# Mutations in a nanobody directed at a baseplate assembly protein

The target was a baseplate assembly protein from Gammaproteobacteria.

Target sequence: MHGVDRYSGRVLDDVEHVKQSIKDILTTPIGTRVQLRAYGSRLFEYIDKPMNNENVIQIILASAEAIDTWEPRVKLTRVLPTVSDSGRLNIDVEFTYQPNGKPAQLRGVML

Starting nanobody, numbered sequentially: EVQLAESGGGLVEPGGSLRLSCAASGRGVRILAMGWGRQAPGKQRELVATILEDGSSKYVDSVKGRFTISRDNAKNTVYLQMNSLKPEDTAVYYCNAIIQDSSGTFALSWGQGTQVTVSS

Modelled complex:
């Protein structure tokens, strides 16, 4: 199954289509997709908050919940939040791509 | 690097109880939170319960009043007491931990899972 990268128009392979899906899930605030209002993540609630232990826990849980709910081709194994040089929330994820059983990762999901 | 070892799964009749345990171990890590998720047949994994270092806890609505999460901080062990079990609780239950490693990096890690089956 091949998708089209919405930013470049290039054909994506199956793993790259899944990475695009994960990025879309994490960066879409819940309630903003007209025909699927539960879609997305709660990460929007934390983007301007300090990276203390309490907020990190919530960021990680929100990321895991969103990906586990909306991307069935992925078995999530790790979620790694950081703050970019510009002060923006960055999420890296590690997962198993279930159709082939191989590990994969997506870096640099900026909110 | 944290290792999570789950135990306590099994077969139980509806209305029955089970207690799951998960021990966390690892050098150079601080465990900020532990919890449980579950994956039922044909469904996506959902978070079930989370407990923080101070003992405060949160649950998914479907298990409130039936499941209790607790933590032994000295042993880095989390427990899930599951009462009044229903067939829809049938799932693989995965332990998770939110850690901070020696470099200060935060991560979520999952265990291997333990099967819980609720059936007549």

Every structure and effect reported here was predicted by computation rather than measured.

Step 1. I98W was modeled in the starting design, the initial reference, and appeared to impair binding severely. In CDR3, I98 had rested against the target's helical residues I57, I60 and L61. The variant could not be placed reliably, possibly because tryptophan was too large for this hydrophobic patch.

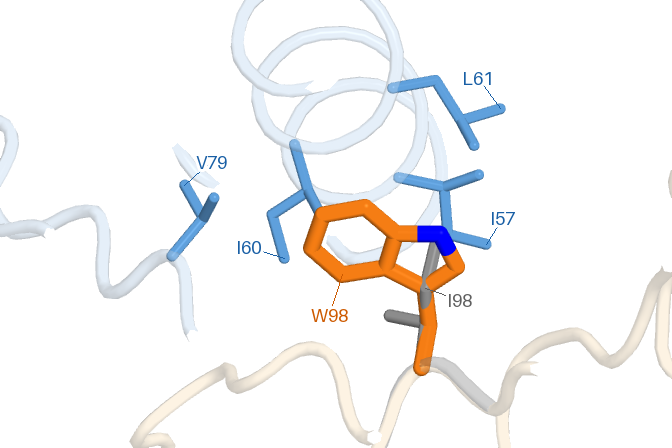
I98W laid onto the earlier pose, with the old side chain gray, the new one orange, and target I57, I60, L61 and V79 blue. The close-ups each come from a single predicted structure, whose polar contacts are dashed; the description keeps to bonds found in a majority of the models.

Step 2. According to the prediction, L108F made the binder worse at holding the target. This CDR3 position kept its packing against target I60 and its backbone hydrogen bond to V79, and the ring added contacts with A64 and V79. The contacts alone did not explain the decline.

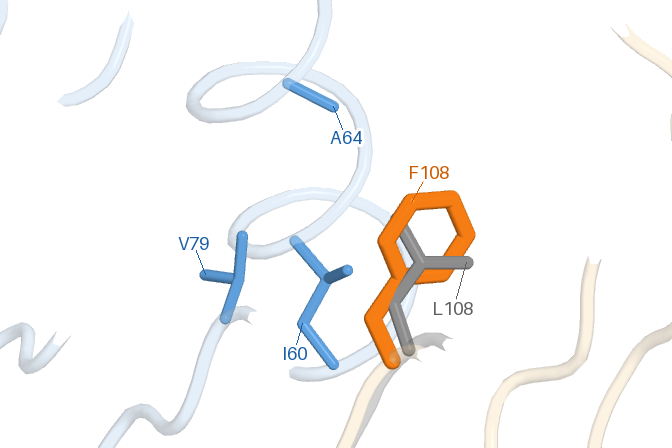
L108F with target I60, A64 and V79.

Step 3. With I98F engineered in, the binder was predicted to be a far looser partner. As with tryptophan, no dependable pose emerged, suggesting that target I57, I60 and L61 accommodated a branched aliphatic side chain better than an aromatic ring.

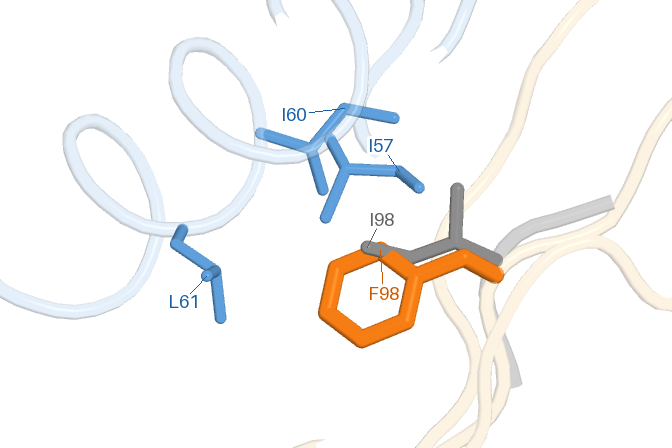
I98F with target I57, I60 and L61.

Step 4. When L32Y was put into CDR1, predicted affinity fell. Tyrosine preserved leucine's contacts with target N53 and I57 and added a hydrogen bond to N53, which binder F106 now also touched. The new bond may not have repaid the cost of fitting a larger, more polar group.

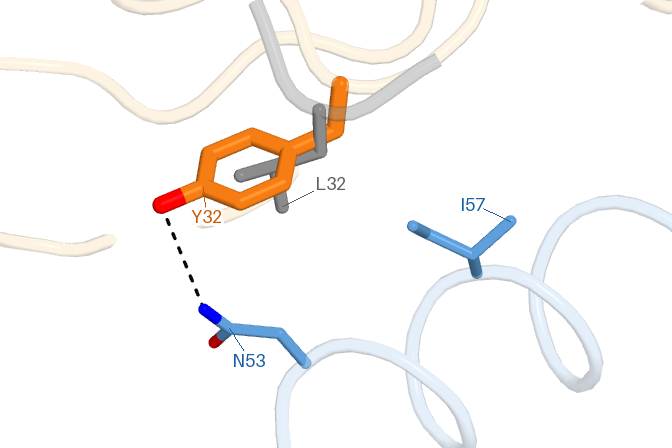
L32Y with target N53 and I57.

Step 5. The next mutation, L52I in CDR2, left predicted binding about the same. Both isomers lay against target I57, as expected of a conservative exchange. Binder L47 gained a contact with target E65, but the starting design remained the reference.

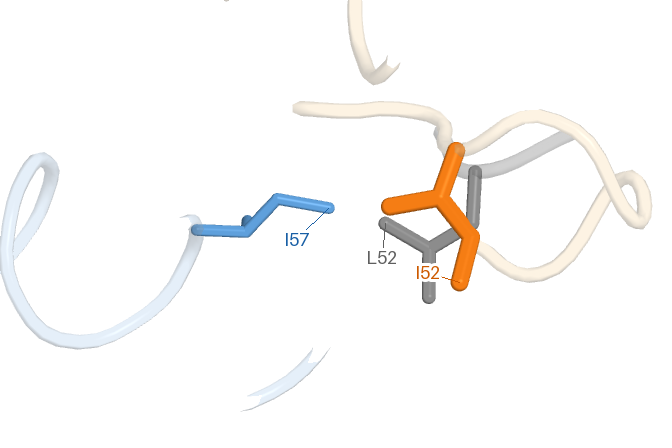
L52I with target I57.

Step 6. F106L+S109T, applied to CDR3, yielded a tighter predicted binder, which became the reference. L106 retained phenylalanine's contact with target V56 and also reached N53, while T109, like serine, only grazed target T77. Leucine may have fitted the helix better, and threonine favors extended backbones, but neither mutation was tested alone.

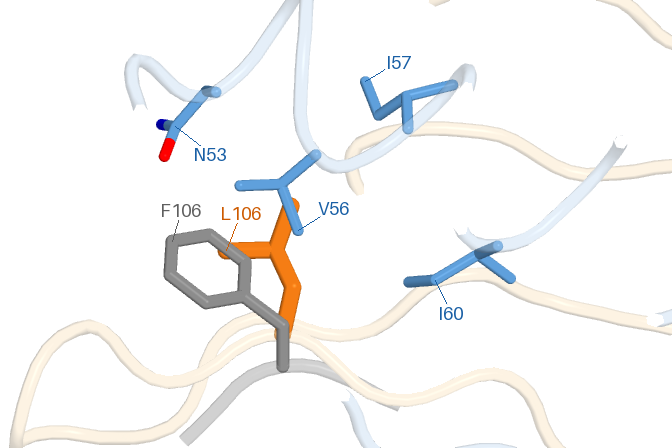
F106L with target N53, V56, I57 and I60.

Step 7. L52M+L108D was modeled next and appeared to weaken binding greatly. Binder L52 had only brushed target I57, whereas L108 had packed against I60 and V79. No reliable complex was obtained. Burying a charge among those hydrophobic residues was a plausible cause, although L52M could have contributed.

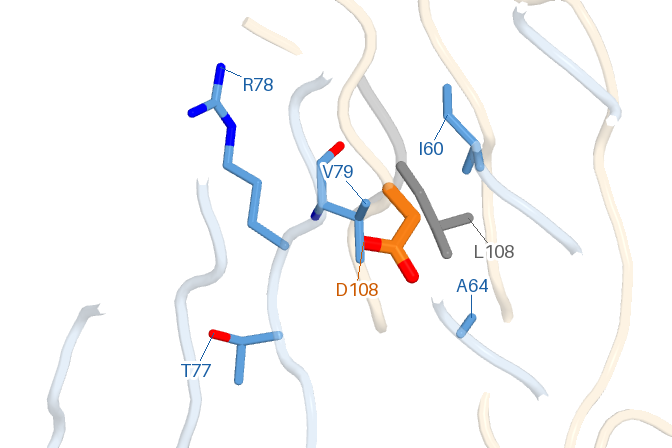
L108D laid onto the earlier pose, with target I60, A64, T77, R78 and V79.

Step 8. The prediction indicated that L106F+A107T made the binder worse at holding the target. Both CDR3 positions kept their target partners, N53 and V56 for 106 and R78 and L80 for 107. Binder A33 and L52 gained packing against target I57, but W110 lost a backbone hydrogen bond to target T77, perhaps reflecting a shift along the strand.

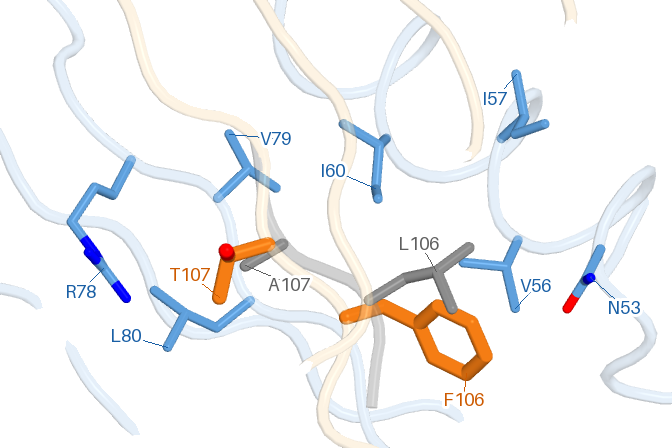
L106F+A107T with target residues including N53, V56, R78 and L80.

Step 9. With L108M introduced, the binder was a tighter predicted partner and became the reference. Methionine kept the contact with target I60 and the backbone bond to V79, while trading packing against V79 for L61. Framework W110 lost its backbone bond to target T77 but settled against A64, R78 and V79. The flexible, unbranched chain may have let both binder residues fit more closely.

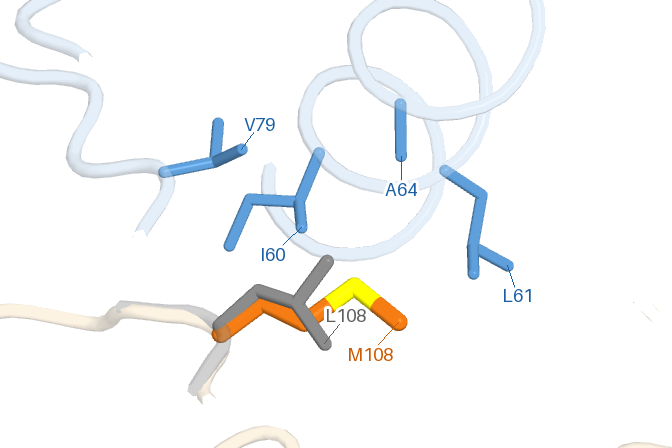
L108M with target I60, L61, A64 and V79.

Step 10. When L32V+M108Y was put into the binder, computed affinity fell sharply. The shorter V32 touched target I57 but no longer N53, and Y108 exchanged target L61 for A64 and V79. Binder W110 lost target A64 and R78, and Y94 lost its hydrogen bond to target K75, despite gains elsewhere in the framework. Tyrosine may have competed with W110 for space.

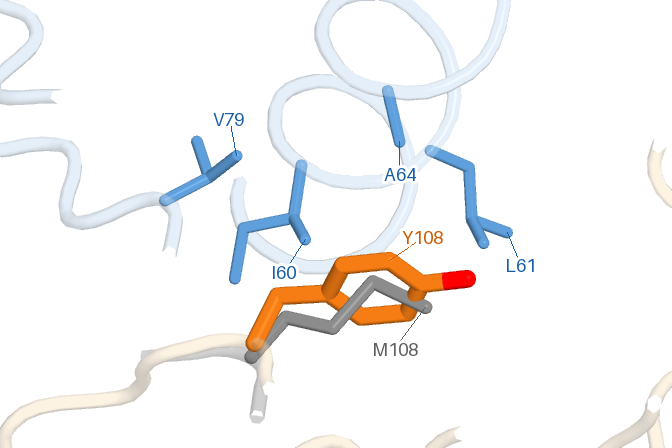
M108Y with target I60, L61, A64 and V79.

Step 11. L106Q came next, and it hurt predicted binding. Glutamine stayed against target V56 and replaced packing against N53 with a hydrogen bond, while binder W110 lost contact with target R78. The bond may not have offset the cost of removing water from the amide.

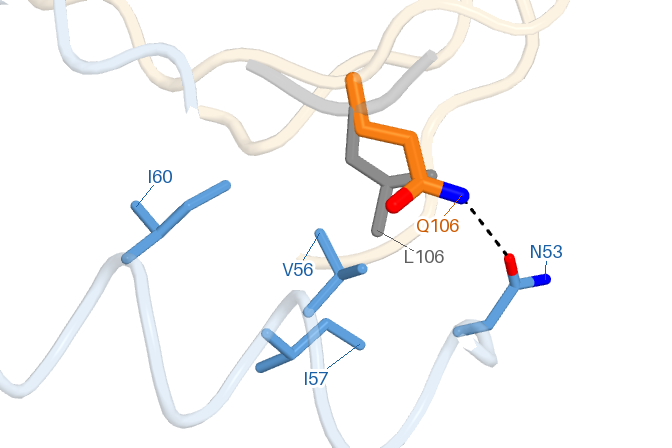
L106Q with target N53, V56, I57 and I60.

Step 12. L106Y+M108L, applied to the reference, yielded a looser predicted binder. Y106 hydrogen-bonded to target N53 and lay against V56 and P81. Position 108 lost target L61, and binder W110 lost A64, L76 and R78. This partly reversed the changes of step 9, pointing toward the loss of methionine as a cause.

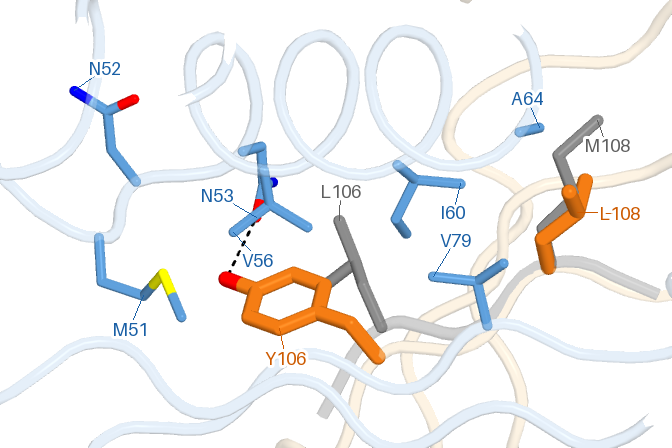
L106Y+M108L with target residues including N53, V56, I60 and V79.

Step 13. T105S+L106Y was modeled and appeared to leave binding essentially unaffected, so it was not carried forward. In CDR3, position 105 gave up glancing contacts with target L80 and T82. Y106 made the same contacts as in step 12, and M108 lost target L61. Tyrosine thus seemed tolerable at 106, at least alongside S105 and M108.

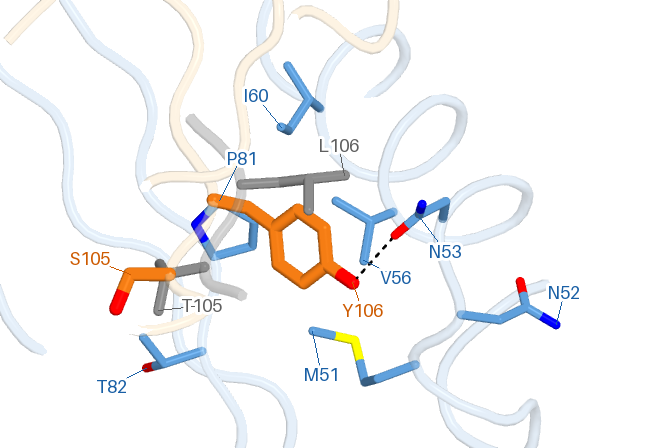
T105S+L106Y with target residues including N53, V56, P81 and T82.

Step 14. According to the prediction, M108Y alone made the binder far worse at holding the target. Tyrosine touched target I60, A64, L76 and V79 but lost L61 and the backbone bond to V79. Binder W110 lost its packing against A64, R78 and V79, though it, R45 and T50 gained other contacts. The ring probably displaced W110, and could by itself have accounted for step 10.

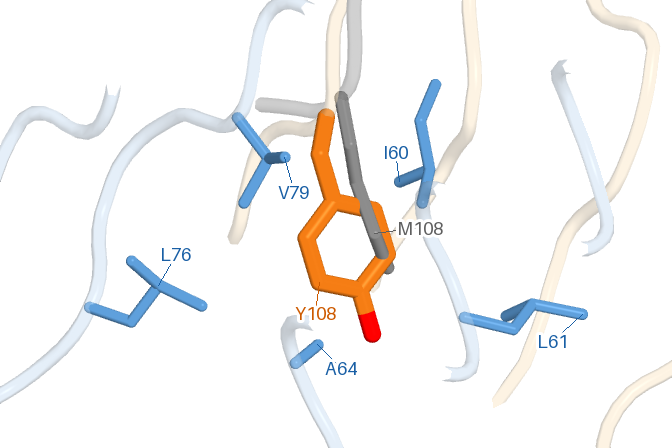
M108Y with target I60, L61, A64, L76 and V79.

Step 15. With L32N+A107L engineered in, the binder was expected to be a looser partner. N32 kept target I57 but lost N53, L107 added target R78 to the existing L80 contact, and M108 lost target L61. Either polarity at 32 or bulk at 107 could have been responsible.

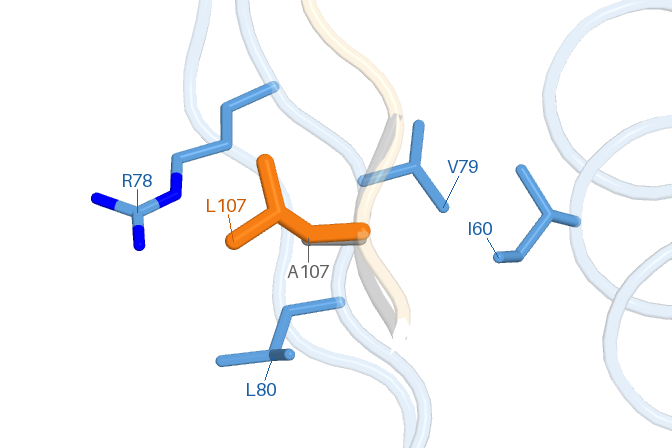
A107L with target I60, R78, V79 and L80.

Step 16. When A33L was put into CDR1, predicted affinity rose, and the variant became the reference. Alanine had made no consistent target contact, whereas leucine lightly touched I57 and L61. It may have filled space beside the hydrophobic patch, although such faint contacts explained the gain only in part.

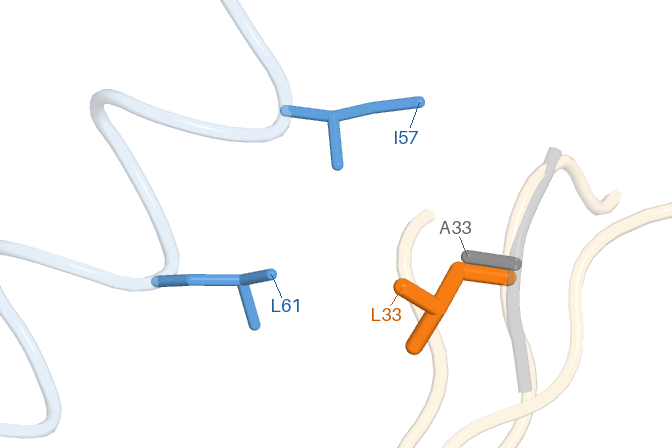
A33L with target I57 and L61.

Step 17. The next mutations, R30Y+Q100E, hurt predicted binding. In CDR1, position 30 lost its marginal contact with target N53, and in CDR3, E100 only grazed N53 where glutamine had hydrogen-bonded to it. Binder L32 also lost its packing there. Glutamate lacks glutamine's side-chain hydrogen bond donor, which may have mattered, but the two mutations were not separated.

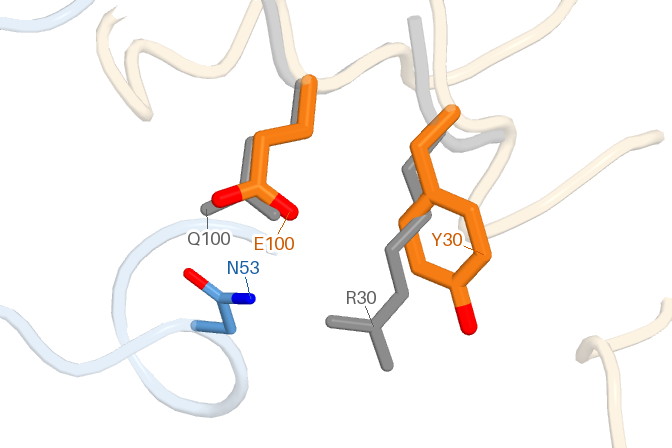
R30Y+Q100E with target N53.

Step 18. Q100W, applied alone, yielded a much looser predicted binder. Tryptophan merely brushed target N53, and the hydrogen bond disappeared. Together with step 17, this suggested that the glutamine amide suited N53, with tryptophan's bulk perhaps adding a penalty.

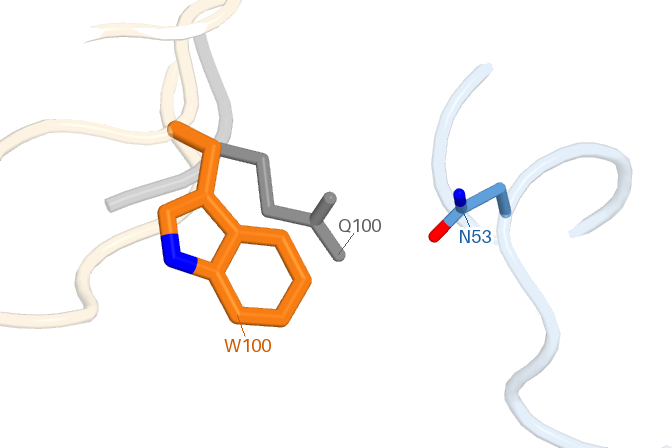
Q100W with target N53.

Step 19. L106F+M108Q was modeled and appeared to impair binding severely. F106 exchanged target N53 for P81, while Q108 kept I60 and the V79 backbone bond but lost L61. Hydrogen bonds from binder Q100 to target N53 and from binder T109 to target T77 vanished, as did Y94's packing against target K75. A polar amide probably suited the hydrophobic site at 108 poorly, though L106F may have shared responsibility.

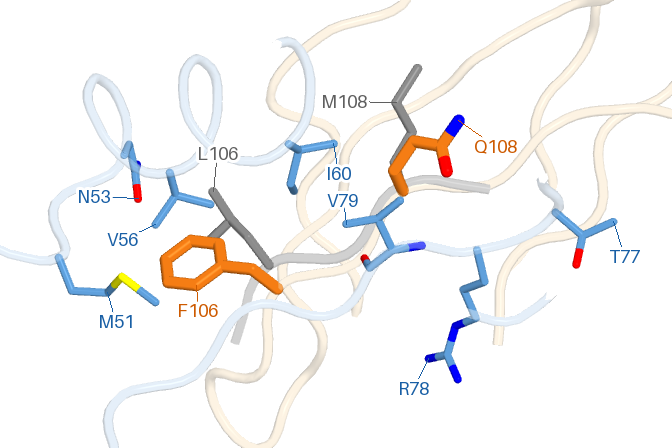
L106F+M108Q with target residues including N53, V56, I60 and V79.

The best design was that of step 16. It carried A33L+F106L+L108M+S109T and was predicted to bind far better than the starting nanobody, with a confidently modeled interface.

Final sequence: EVQLAESGGGLVEPGGSLRLSCAASGRGVRILLMGWGRQAPGKQRELVATILEDGSSKYVDSVKGRFTISRDNAKNTVYLQMNSLKPEDTAVYYCNAIIQDSSGTLAMTWGQGTQVTVSS

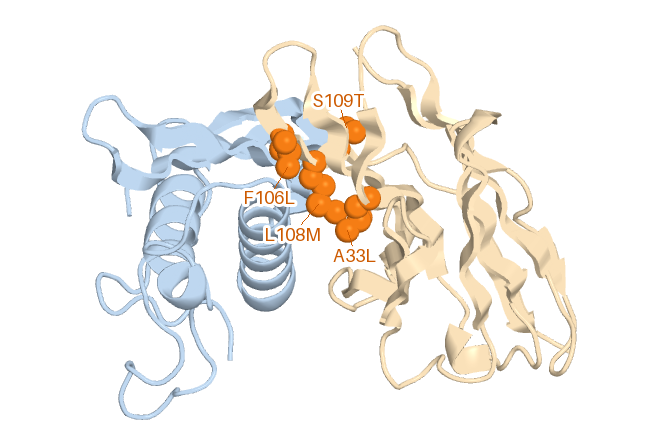
The final complex, with the target pale blue, the binder pale orange and the side chains that differ from the start as orange spheres.

Overall, the predictions favored a binder that covered the target's helical surface at N53, V56, I57, I60 and L61 with nonaromatic hydrophobic side chains: leucine at 32, 33 and 106, isoleucine at 98 and methionine at 108. Glutamine at 100 supplied a hydrogen bond to target N53. Along the target's strand, binder M108 and T109 bonded to the backbone of V79 and T77, respectively, A107 lay against L80, and W110 spanned L76 to V79 as well as helical A64. Framework Q44, R45 and Y94 added polar links to target T69, D68 and K75, including the R45 salt bridge to D68, although these positions were never varied.

The predictions disfavored aromatic rings at binder positions 98 and 108, tyrosine at 32, tryptophan at 100 and glutamine at 106. Paired mutations also argued against charged or polar side chains at 108. Added contacts or hydrogen bonds were often insufficient, and the favored side chains appeared to be those that fitted without disturbing their neighbors' packing, particularly that of W110.